Researcher: A phenylalanine sits beside an arginine on a helix of the target, a DUF2493 domain-containing protein, and a nanobody is modelled against it. Numbering is sequential along each chain, with no antibody scheme.

Target: MKVLIAGSRYYRDYQKILAVVKSLDIDLLIAGGCRGADTLGVRAARQCGIRYVEYPADWQRFGKSAGPIRNAQMLKMEKPDLVLVFHEDLTKSKGTRDMIISASLAGISYRIFT

Starting nanobody: QVQLVESGGGSVQAGGSLRLSCAASGVTSLINLMGWFRQAPGKQREFVAAIMSSGSDTYYADSVKGRFTITRDNAKNTMYLQMDSLKPEDTAVYYCNADARTRYGSQDDYWGQGTQVTVSS

Predicted starting complex, target first:
Amino acid sequence: MKVLIAGSRYYRDYQKILAVVKSLDIDLLIAGGCRGADTLGVRAARQCGIRYVEYPADWQRFGKSAGPIRNAQMLKMEKPDLVLVFHEDLTKSKGTRDMIISASLAGISYRIFT
Amino acid sequence: QVQLVESGGGSVQAGGSLRLSCAASGVTSLINLMGWFRQAPGKQREFVAAIMSSGSDTYYADSVKGRFTITRDNAKNTMYLQMDSLKPEDTAVYYCNADARTRYGSQDDYWGQGTQVTVSS
Repeated sequence: MKVLIAGSRYYRDYQKILAVVKSLDIDLLIAGGCRGADTLGVRAARQCGIRYVEYPADWQRFGKSAGPIRNAQMLKMEKPDLVLVFHEDLTKSKGTRDMIISASLAGISYRIFT
Repeated sequence: QVQLVESGGGSVQAGGSLRLSCAASGVTSLINLMGWFRQAPGKQREFVAAIMSSGSDTYYADSVKGRFTITRDNAKNTMYLQMDSLKPEDTAVYYCNADARTRYGSQDDYWGQGTQVTVSS
């Protein structure tokens, strides 16, 4: 299955990310290239021998819209089966909430971990 | 080779409207992301609006939200920018952009020649 990892730039619980990644039959892990959840997700994929791709946001070109544009690109280009969100407090991240909303509107399942 | 041609620029009084067009030619596959950027004299080029191939995923700079509307017609490979309630600060050269991103990021980044928009007070 194709899995997209999203979440906080400050997420630090690598063991939780690794446990979740190991619990799924992942063929491709997709991440936004940020620190925190994105970086730890890629690290978990590398440890497990799982293929991964990264979509860094183009802040210079798109400014404040770079994150949302990158998120839409990941969803439309890769069409993941599942979105995993690792965030200590979703009320503090509009970008992560925007990803959850976009996945829901596209009919893509998501799971949230704190 | 993708080529982008802007049209629809011109002069208008503050509060007026203009519609920009960007026609893409030489396209072998659907362009996933197209956008408008602008550059005023003495300033850096800034993002205005972008639209995904879906036609429904749109993005706007804060300075133009509610006044500008981006659309596209995939059958014509053409993107539009409807600019309403224009202000003197909207005066700039407007550039069309196409981002043919692949899985590992953009491999192609195409720009038009620009079209002048002048808004007088």

Modeller: Every structure and binding outcome here is computed, and none is measured. That phenylalanine is the target's F62, contacted by the binder's L33, F37 and F47. The site is mostly helical, running through Q73, K76 and M77, with a strand at V53 to Y55. A variant's substitutions carry forward only if it beats the running best.

Researcher: Take D57P, N97I and Y104A. In CDR2, D57 forms a salt bridge with the target's K76; in CDR3, N97 grazes target R61 and Y104 grazes target V53. How does predicted affinity change?

Modeller: It falls sharply, and no reliable pose emerges. Proline removes the charge facing K76 and constrains the backbone, which may contribute.

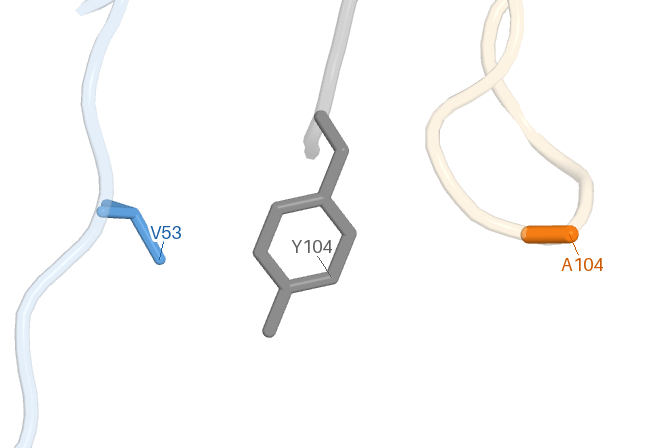
Y104A near target V53, overlaid on the earlier pose, with the old side chain gray, the new orange and target residues blue. Dashes in these pictures mark polar contacts in a single prediction; the text goes by what most predictions agree on, which may be fewer bonds.

Researcher: Next are N32M, Y59W and R103F. CDR1's N32 brushes target M77, and CDR2's Y59 rests on target P68 and I69. CDR3's R103 contacts target V53 and pairs with E78, though near the like-charged R51. Is this likely stickier?

Modeller: No, it is predicted to be far less sticky, with its placement uncertain. Losing the salt bridge or enlarging the ring at 59 could outweigh any relief from repulsion.

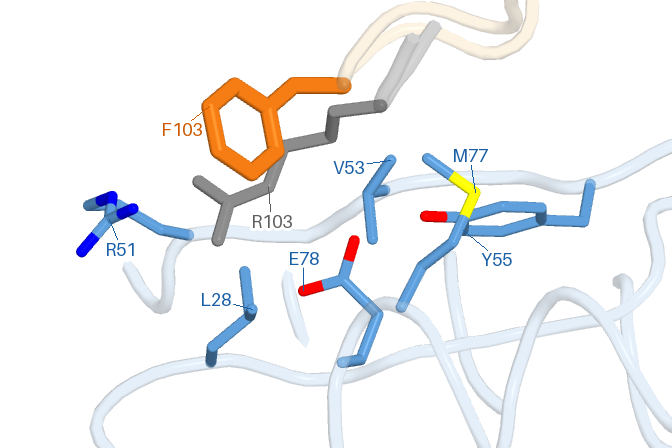
R103F with target R51, V53 and E78.

Researcher: What about L33Y, M52Q and Y104F? CDR1's L33 lies against target F62 and I69, CDR2's M52 against target A72, Q73 and K76, and Y104 skims target V53. What is the consequence, briefly?

Modeller: A steep predicted decline. The model cannot settle on a complex. Leucine and methionine offer nonpolar packing against the helices, which a bulkier ring and a polar amide may disrupt.

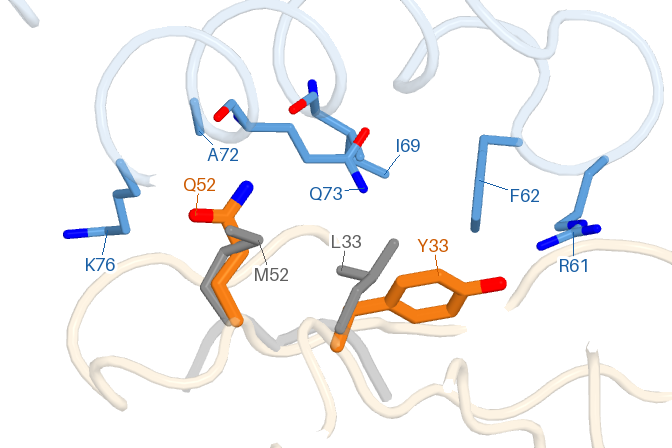
L33Y and M52Q overlaid on the earlier pose, with target F62, I69, A72 and K76.

Researcher: Consider L33N, S54Y and D99N. L33 covers target F62 and I69, CDR2's S54 just reaches target K76, and CDR3's D99 pairs with target R61. Is this an improvement?

Modeller: No, a large predicted regression, without a trustworthy pose. Asparagine is a poor partner for a hydrophobic patch, and the charge at 99 goes too, but their effects cannot be separated.

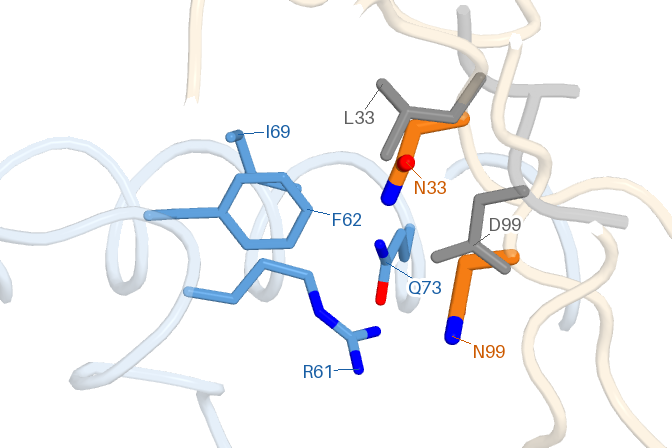
L33N and D99N with target R61, F62 and I69.

Researcher: Now S54H and R101H. S54 is at the edge of target K76, while CDR3's R101 lies on target Y55 and hydrogen-bonds to Q73. Which way does affinity shift?

Modeller: Far downward in the prediction, and the binder's position is unresolved. A ring at 54 might crowd K76, or the arginine's contacts might be missed.

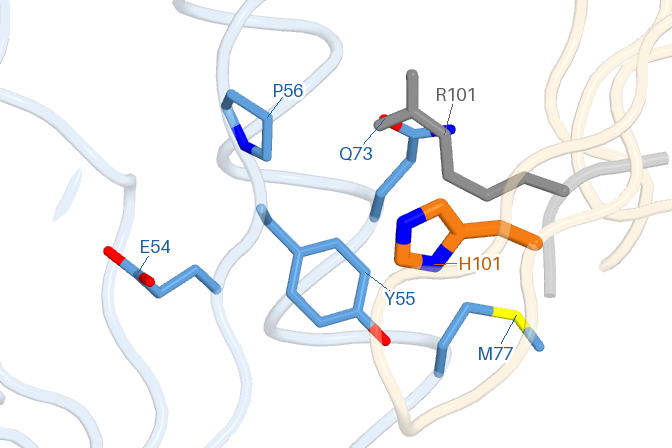
R101H with target Y55, Q73 and M77.

Researcher: Then D99Q, R101H and Q107Y, all in CDR3. D99 pairs with target R61, R101 contacts target Y55 and Q73, and Q107 has no steady partner. Does this outperform the running best?

Modeller: Yes, it is predicted to bind better and becomes the running best. Q99 and Y107 hydrogen-bond to target Q73, Y107 also packs against it, and H101 settles on target M77. The binder's R103 loses its packing on target V53. Engaging Q73 and M77 plausibly repays the lost salt bridge, though no single substitution earns the credit. Evidently histidine at 101 is acceptable in this company.

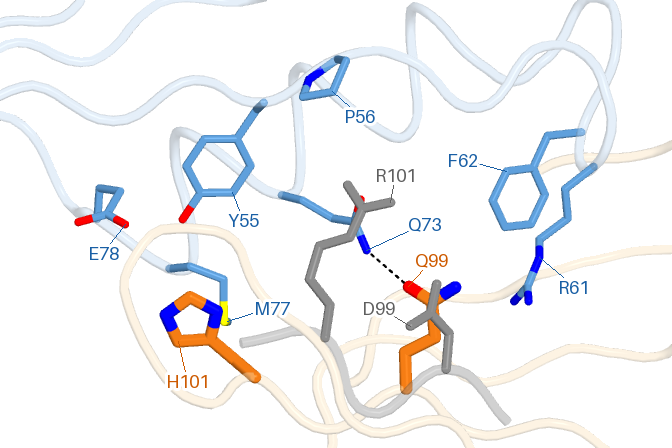
R101H and D99Q with target Y55, R61, Q73 and M77.

Researcher: On that background come G55T in CDR2 and N97L. G55 lightly touches target K76, as N97 does target R61. What happens to predicted affinity?

Modeller: It drops steeply, with no dependable pose. Such faint contacts explain little; glycine may permit a loop shape that threonine resists.

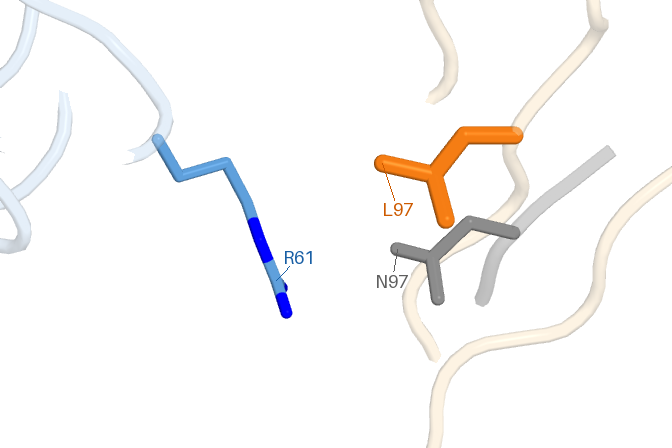
N97L beside target R61.

Researcher: Take L33N, S54D and D109W. L33 sits on target F62 and I69, S54's backbone now hydrogen-bonds to target K76, and CDR3's D109 forms a salt bridge with target R61. Any stickier?

Modeller: No, the prediction is much weaker and the docking uncertain. With D99 already replaced, D109W probably leaves R61 without an acidic partner, while L33N again strips hydrophobic packing.

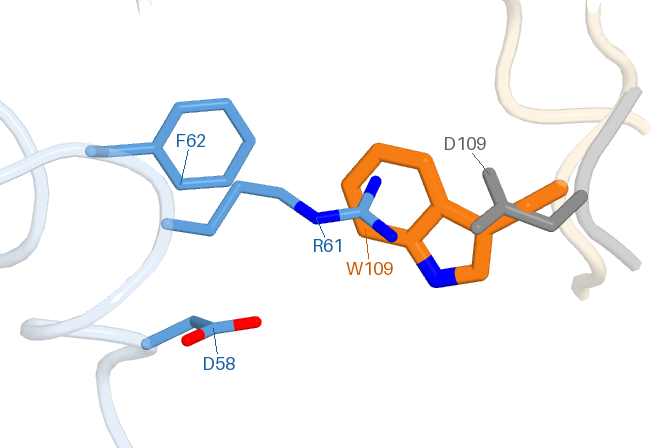
D109W overlaid on the earlier pose, with target D58, R61 and F62.

Researcher: And D57V with Q99R? D57 now only brushes target A72, and Q99 hydrogen-bonds to target Q73. What is the effect?

Modeller: A large predicted decline, with no convincing complex. Arginine at 99 would bring positive charge near target R61, so repulsion is one candidate.

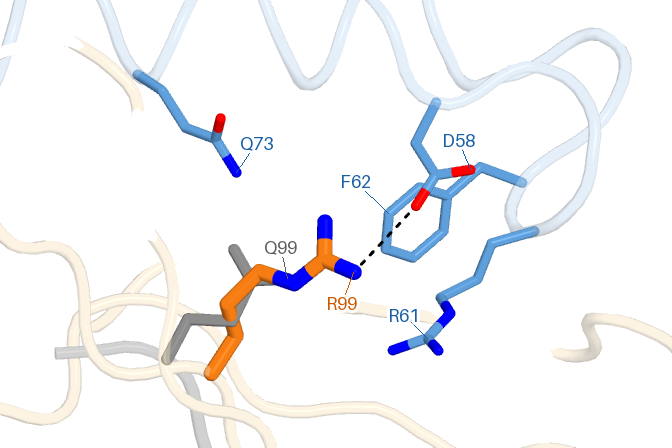
Q99R with target D58, R61 and Q73.

Researcher: Next, L33F, N97D and Y104W. L33 contacts target F62 and I69, while N97 and Y104 skim target R61 and V53, respectively. Does binding improve?

Modeller: No, it is predicted to worsen greatly, and the pose is unreliable. Phenylalanine keeps position 33 hydrophobic, so leucine's size and shape may matter too, although it has never been changed alone.

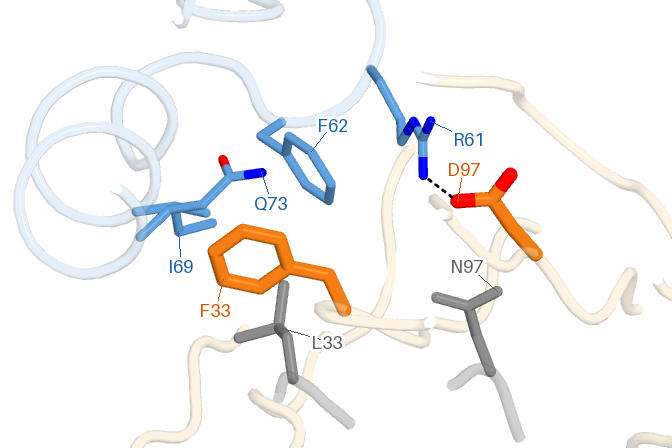
L33F and N97D with target R61, F62 and I69.

Researcher: Consider N32S, Y104P and S106G. N32 now hydrogen-bonds to target Q73 and rests on M77. Y104 grazes target V53, and CDR3's S106 has no lasting contact. Where does affinity move?

Modeller: Upward, by prediction, making this the running best. S32 only brushes target Q73, P104 skims target V53 and E78, and G106 has no steady partner. However, the binder's G105 gains a backbone hydrogen bond to target Y55. Proline and glycine may reshape the loop to suit that strand, but the serine could also contribute.

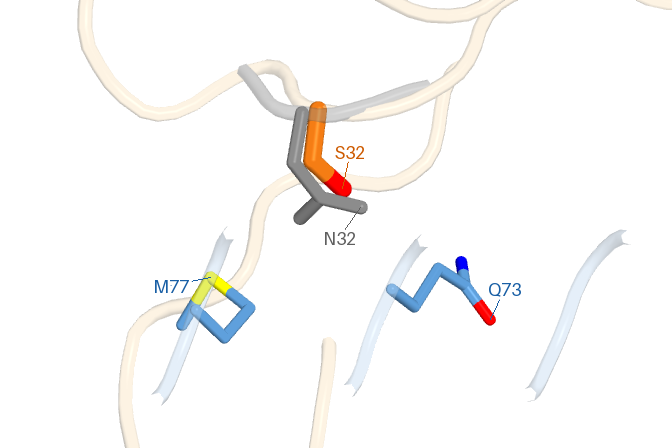
N32S with target Q73 and M77.

Researcher: From there come S32R, D57N and Y59R. S32 grazes target Q73, D57 again pairs with target K76, and Y59 covers target P68 and I69. Does this beat the running best?

Modeller: No, it is predicted to fall far short, with no settled pose. Adding positive charge and removing an acid probably suits a site bearing R61, K64 and K76 poorly.

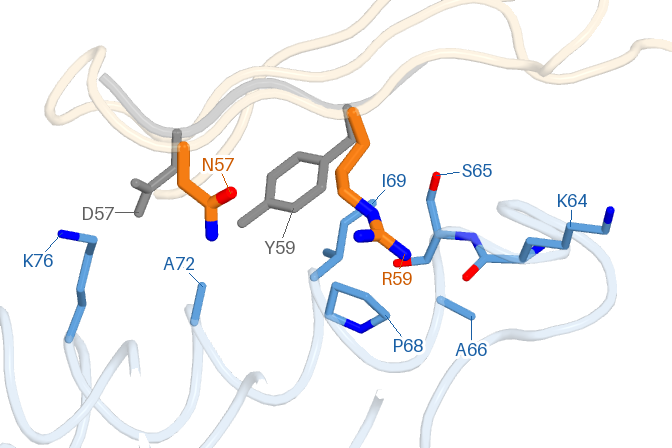
Y59R and D57N overlaid on the earlier pose, with target P68, I69 and K76.

Researcher: Now N97V and H101T. N97 is barely within reach of target R61, and H101 leans on target M77. How does predicted affinity respond?

Modeller: It falls a long way, and the arrangement is uncertain. Threonine may be too short to cover the methionine. Alternatively, N97 may support the loop, since every variant replacing it so far fares badly.

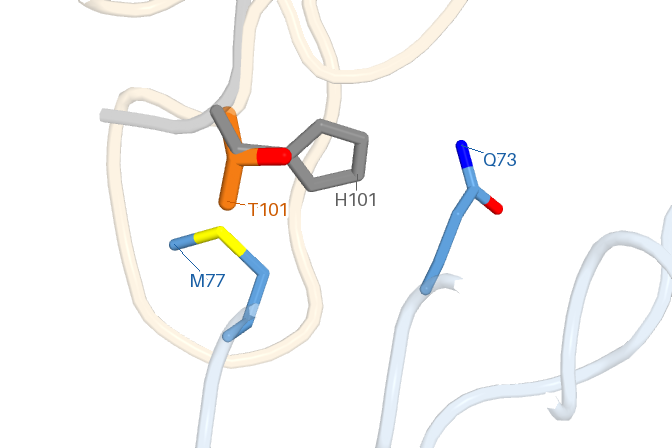
H101T with target Q73 and M77.

Researcher: What of Y59M, Y107R and D109G? Y59 lies on target P68 and I69, Y107 now just brushes target D58 and R61, and D109 pairs with that R61. Is it likely to hold tighter?

Modeller: No, far more loosely in the prediction, which offers no firm placement. An acid disappears and a positive charge arrives near R61. Methionine also lacks the flat ring that suits packing on proline.

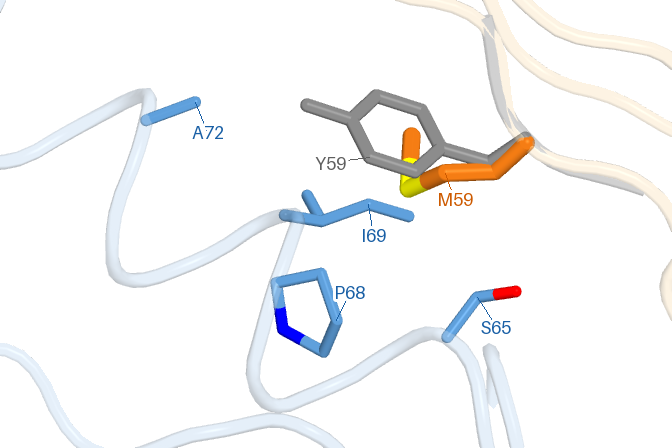
Y59M overlaid on the earlier pose, with target P68 and I69.

Researcher: Take S54Y, G105W and D109Q. S54 grazes target K76, CDR3's G105 bonds through its backbone to target Y55, and D109 pairs with target R61. What follows?

Modeller: A severe predicted decline, without a credible pose. Glutamine cannot keep the salt bridge, and bulky rings may not fit where serine and glycine sit.

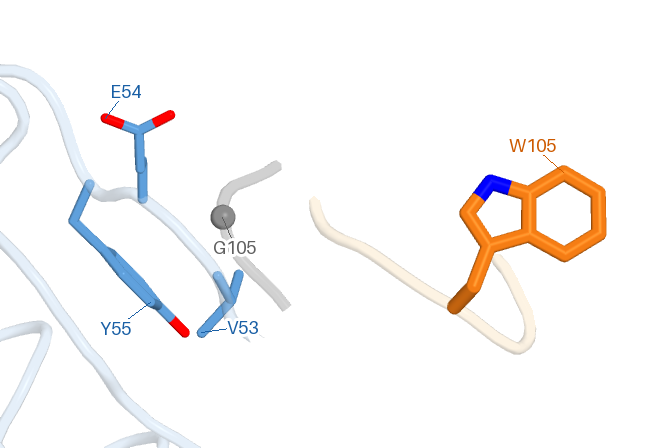
G105W overlaid on the earlier pose, with target V53, E54 and Y55.

Researcher: Next are L30S and M34Y in CDR1, where neither old residue steadily touches the target. Is this an improvement?

Modeller: Yes, a predicted improvement, and the new running best. S30 brushes target M77, while Y34 makes no steady contact. Elsewhere, the binder's Y107 gains a hydrogen bond to target D58, and G105 loses its bond to target Y55. The direct contacts hardly explain the gain; the loops may shift indirectly.

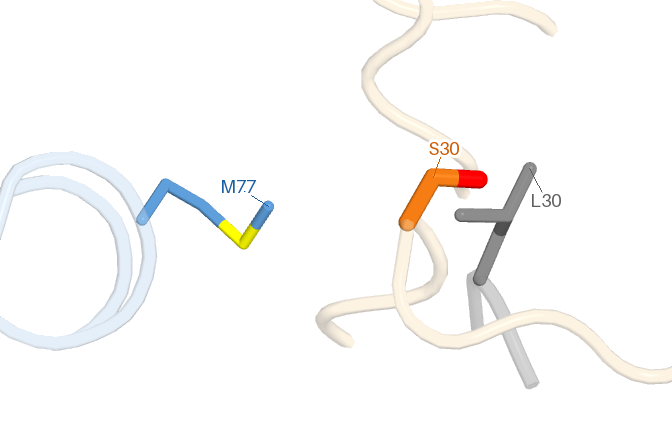
L30S beside target M77.

Researcher: Then S53V, Q99D and H101P. CDR2's S53 hydrogen-bonds to target K76, Q99 does so to target Q73, and H101 rests on target M77. In which direction does affinity go?

Modeller: Sharply downward, as modelled. V53 in the binder has no steady contact, D99 regains the salt bridge with target R61, and P101 still packs on target M77. That restored bridge apparently cannot offset the other changes, including the lost hydrogen bonds to K76 and Q73.

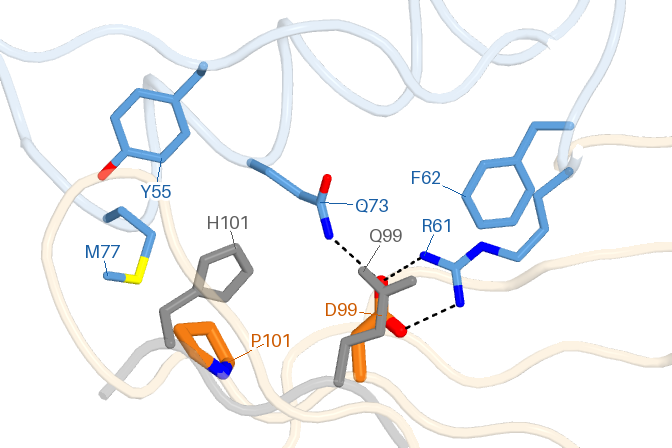
Q99D and H101P with target R61, Q73 and M77.

Researcher: Consider S29G, Y59R and G105Y. CDR1's S29 skims target M77, Y59 covers target P68 and I69, and G105 lightly touches target V53, E54 and Y55. Does this outperform the running best?

Modeller: No, it is predicted to bind far worse, and its pose is doubtful. Arginine again replaces a ring on a nonpolar patch, and tyrosine may crowd the strand.

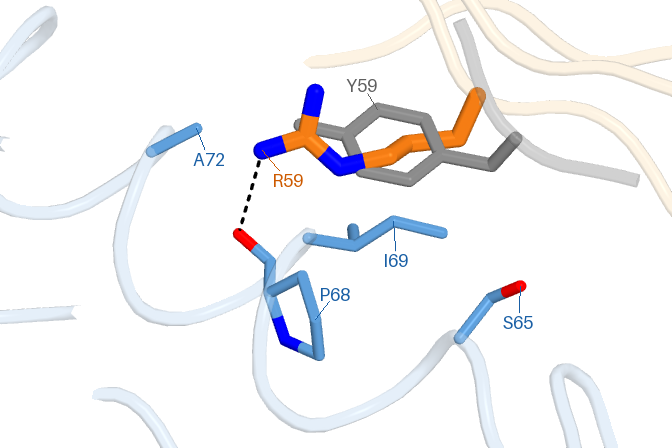
Y59R with target S65, P68, I69 and A72.

Researcher: Which design is best overall, and what does this target want?

Modeller: The best carries L30S, N32S, M34Y, D99Q, R101H, Y104P, S106G and Q107Y. It is predicted to bind far better than the start, with a confidently modelled interface.

Final nanobody: QVQLVESGGGSVQAGGSLRLSCAASGVTSSISLYGWFRQAPGKQREFVAAIMSSGSDTYYADSVKGRFTITRDNAKNTMYLQMDSLKPEDTAVYYCNAQAHTRPGGYDDYWGQGTQVTVSS

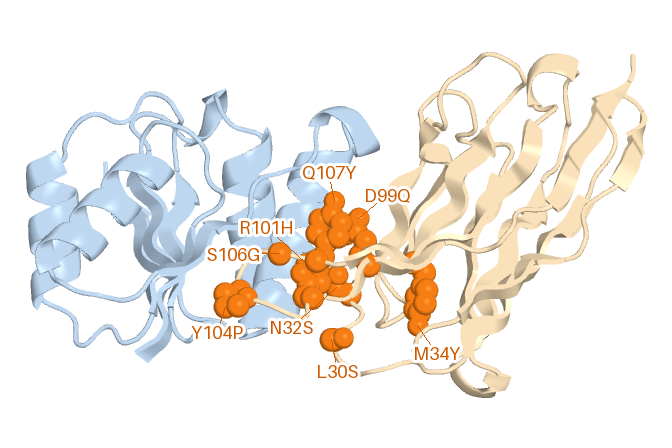
The final complex, with the target pale blue, the binder pale orange and side chains that differ from the start as orange spheres.

Modeller: The predictions favor nonpolar packing on the helices: binder L33, F37 and F47 around target F62, Y59 on target P68 and I69, and M52 along target A72, Q73 and K76. They favor acids facing basic residues, with binder D109 at target R61 and D62 at target K64. Neutral polar groups supply hydrogen bonds: binder S32 and Q99 to target Q73, S53 to target K76, and Y107 to target D58. Binder H101 and S32 cover target M77.

They disfavor variants that replace binder L33, Y59, N97 or D109, add arginines near this basic surface, or put bulky rings at binder positions 54 and 105. Every substitution comes with others, so these are patterns across variants, and no single residue is shown to be essential.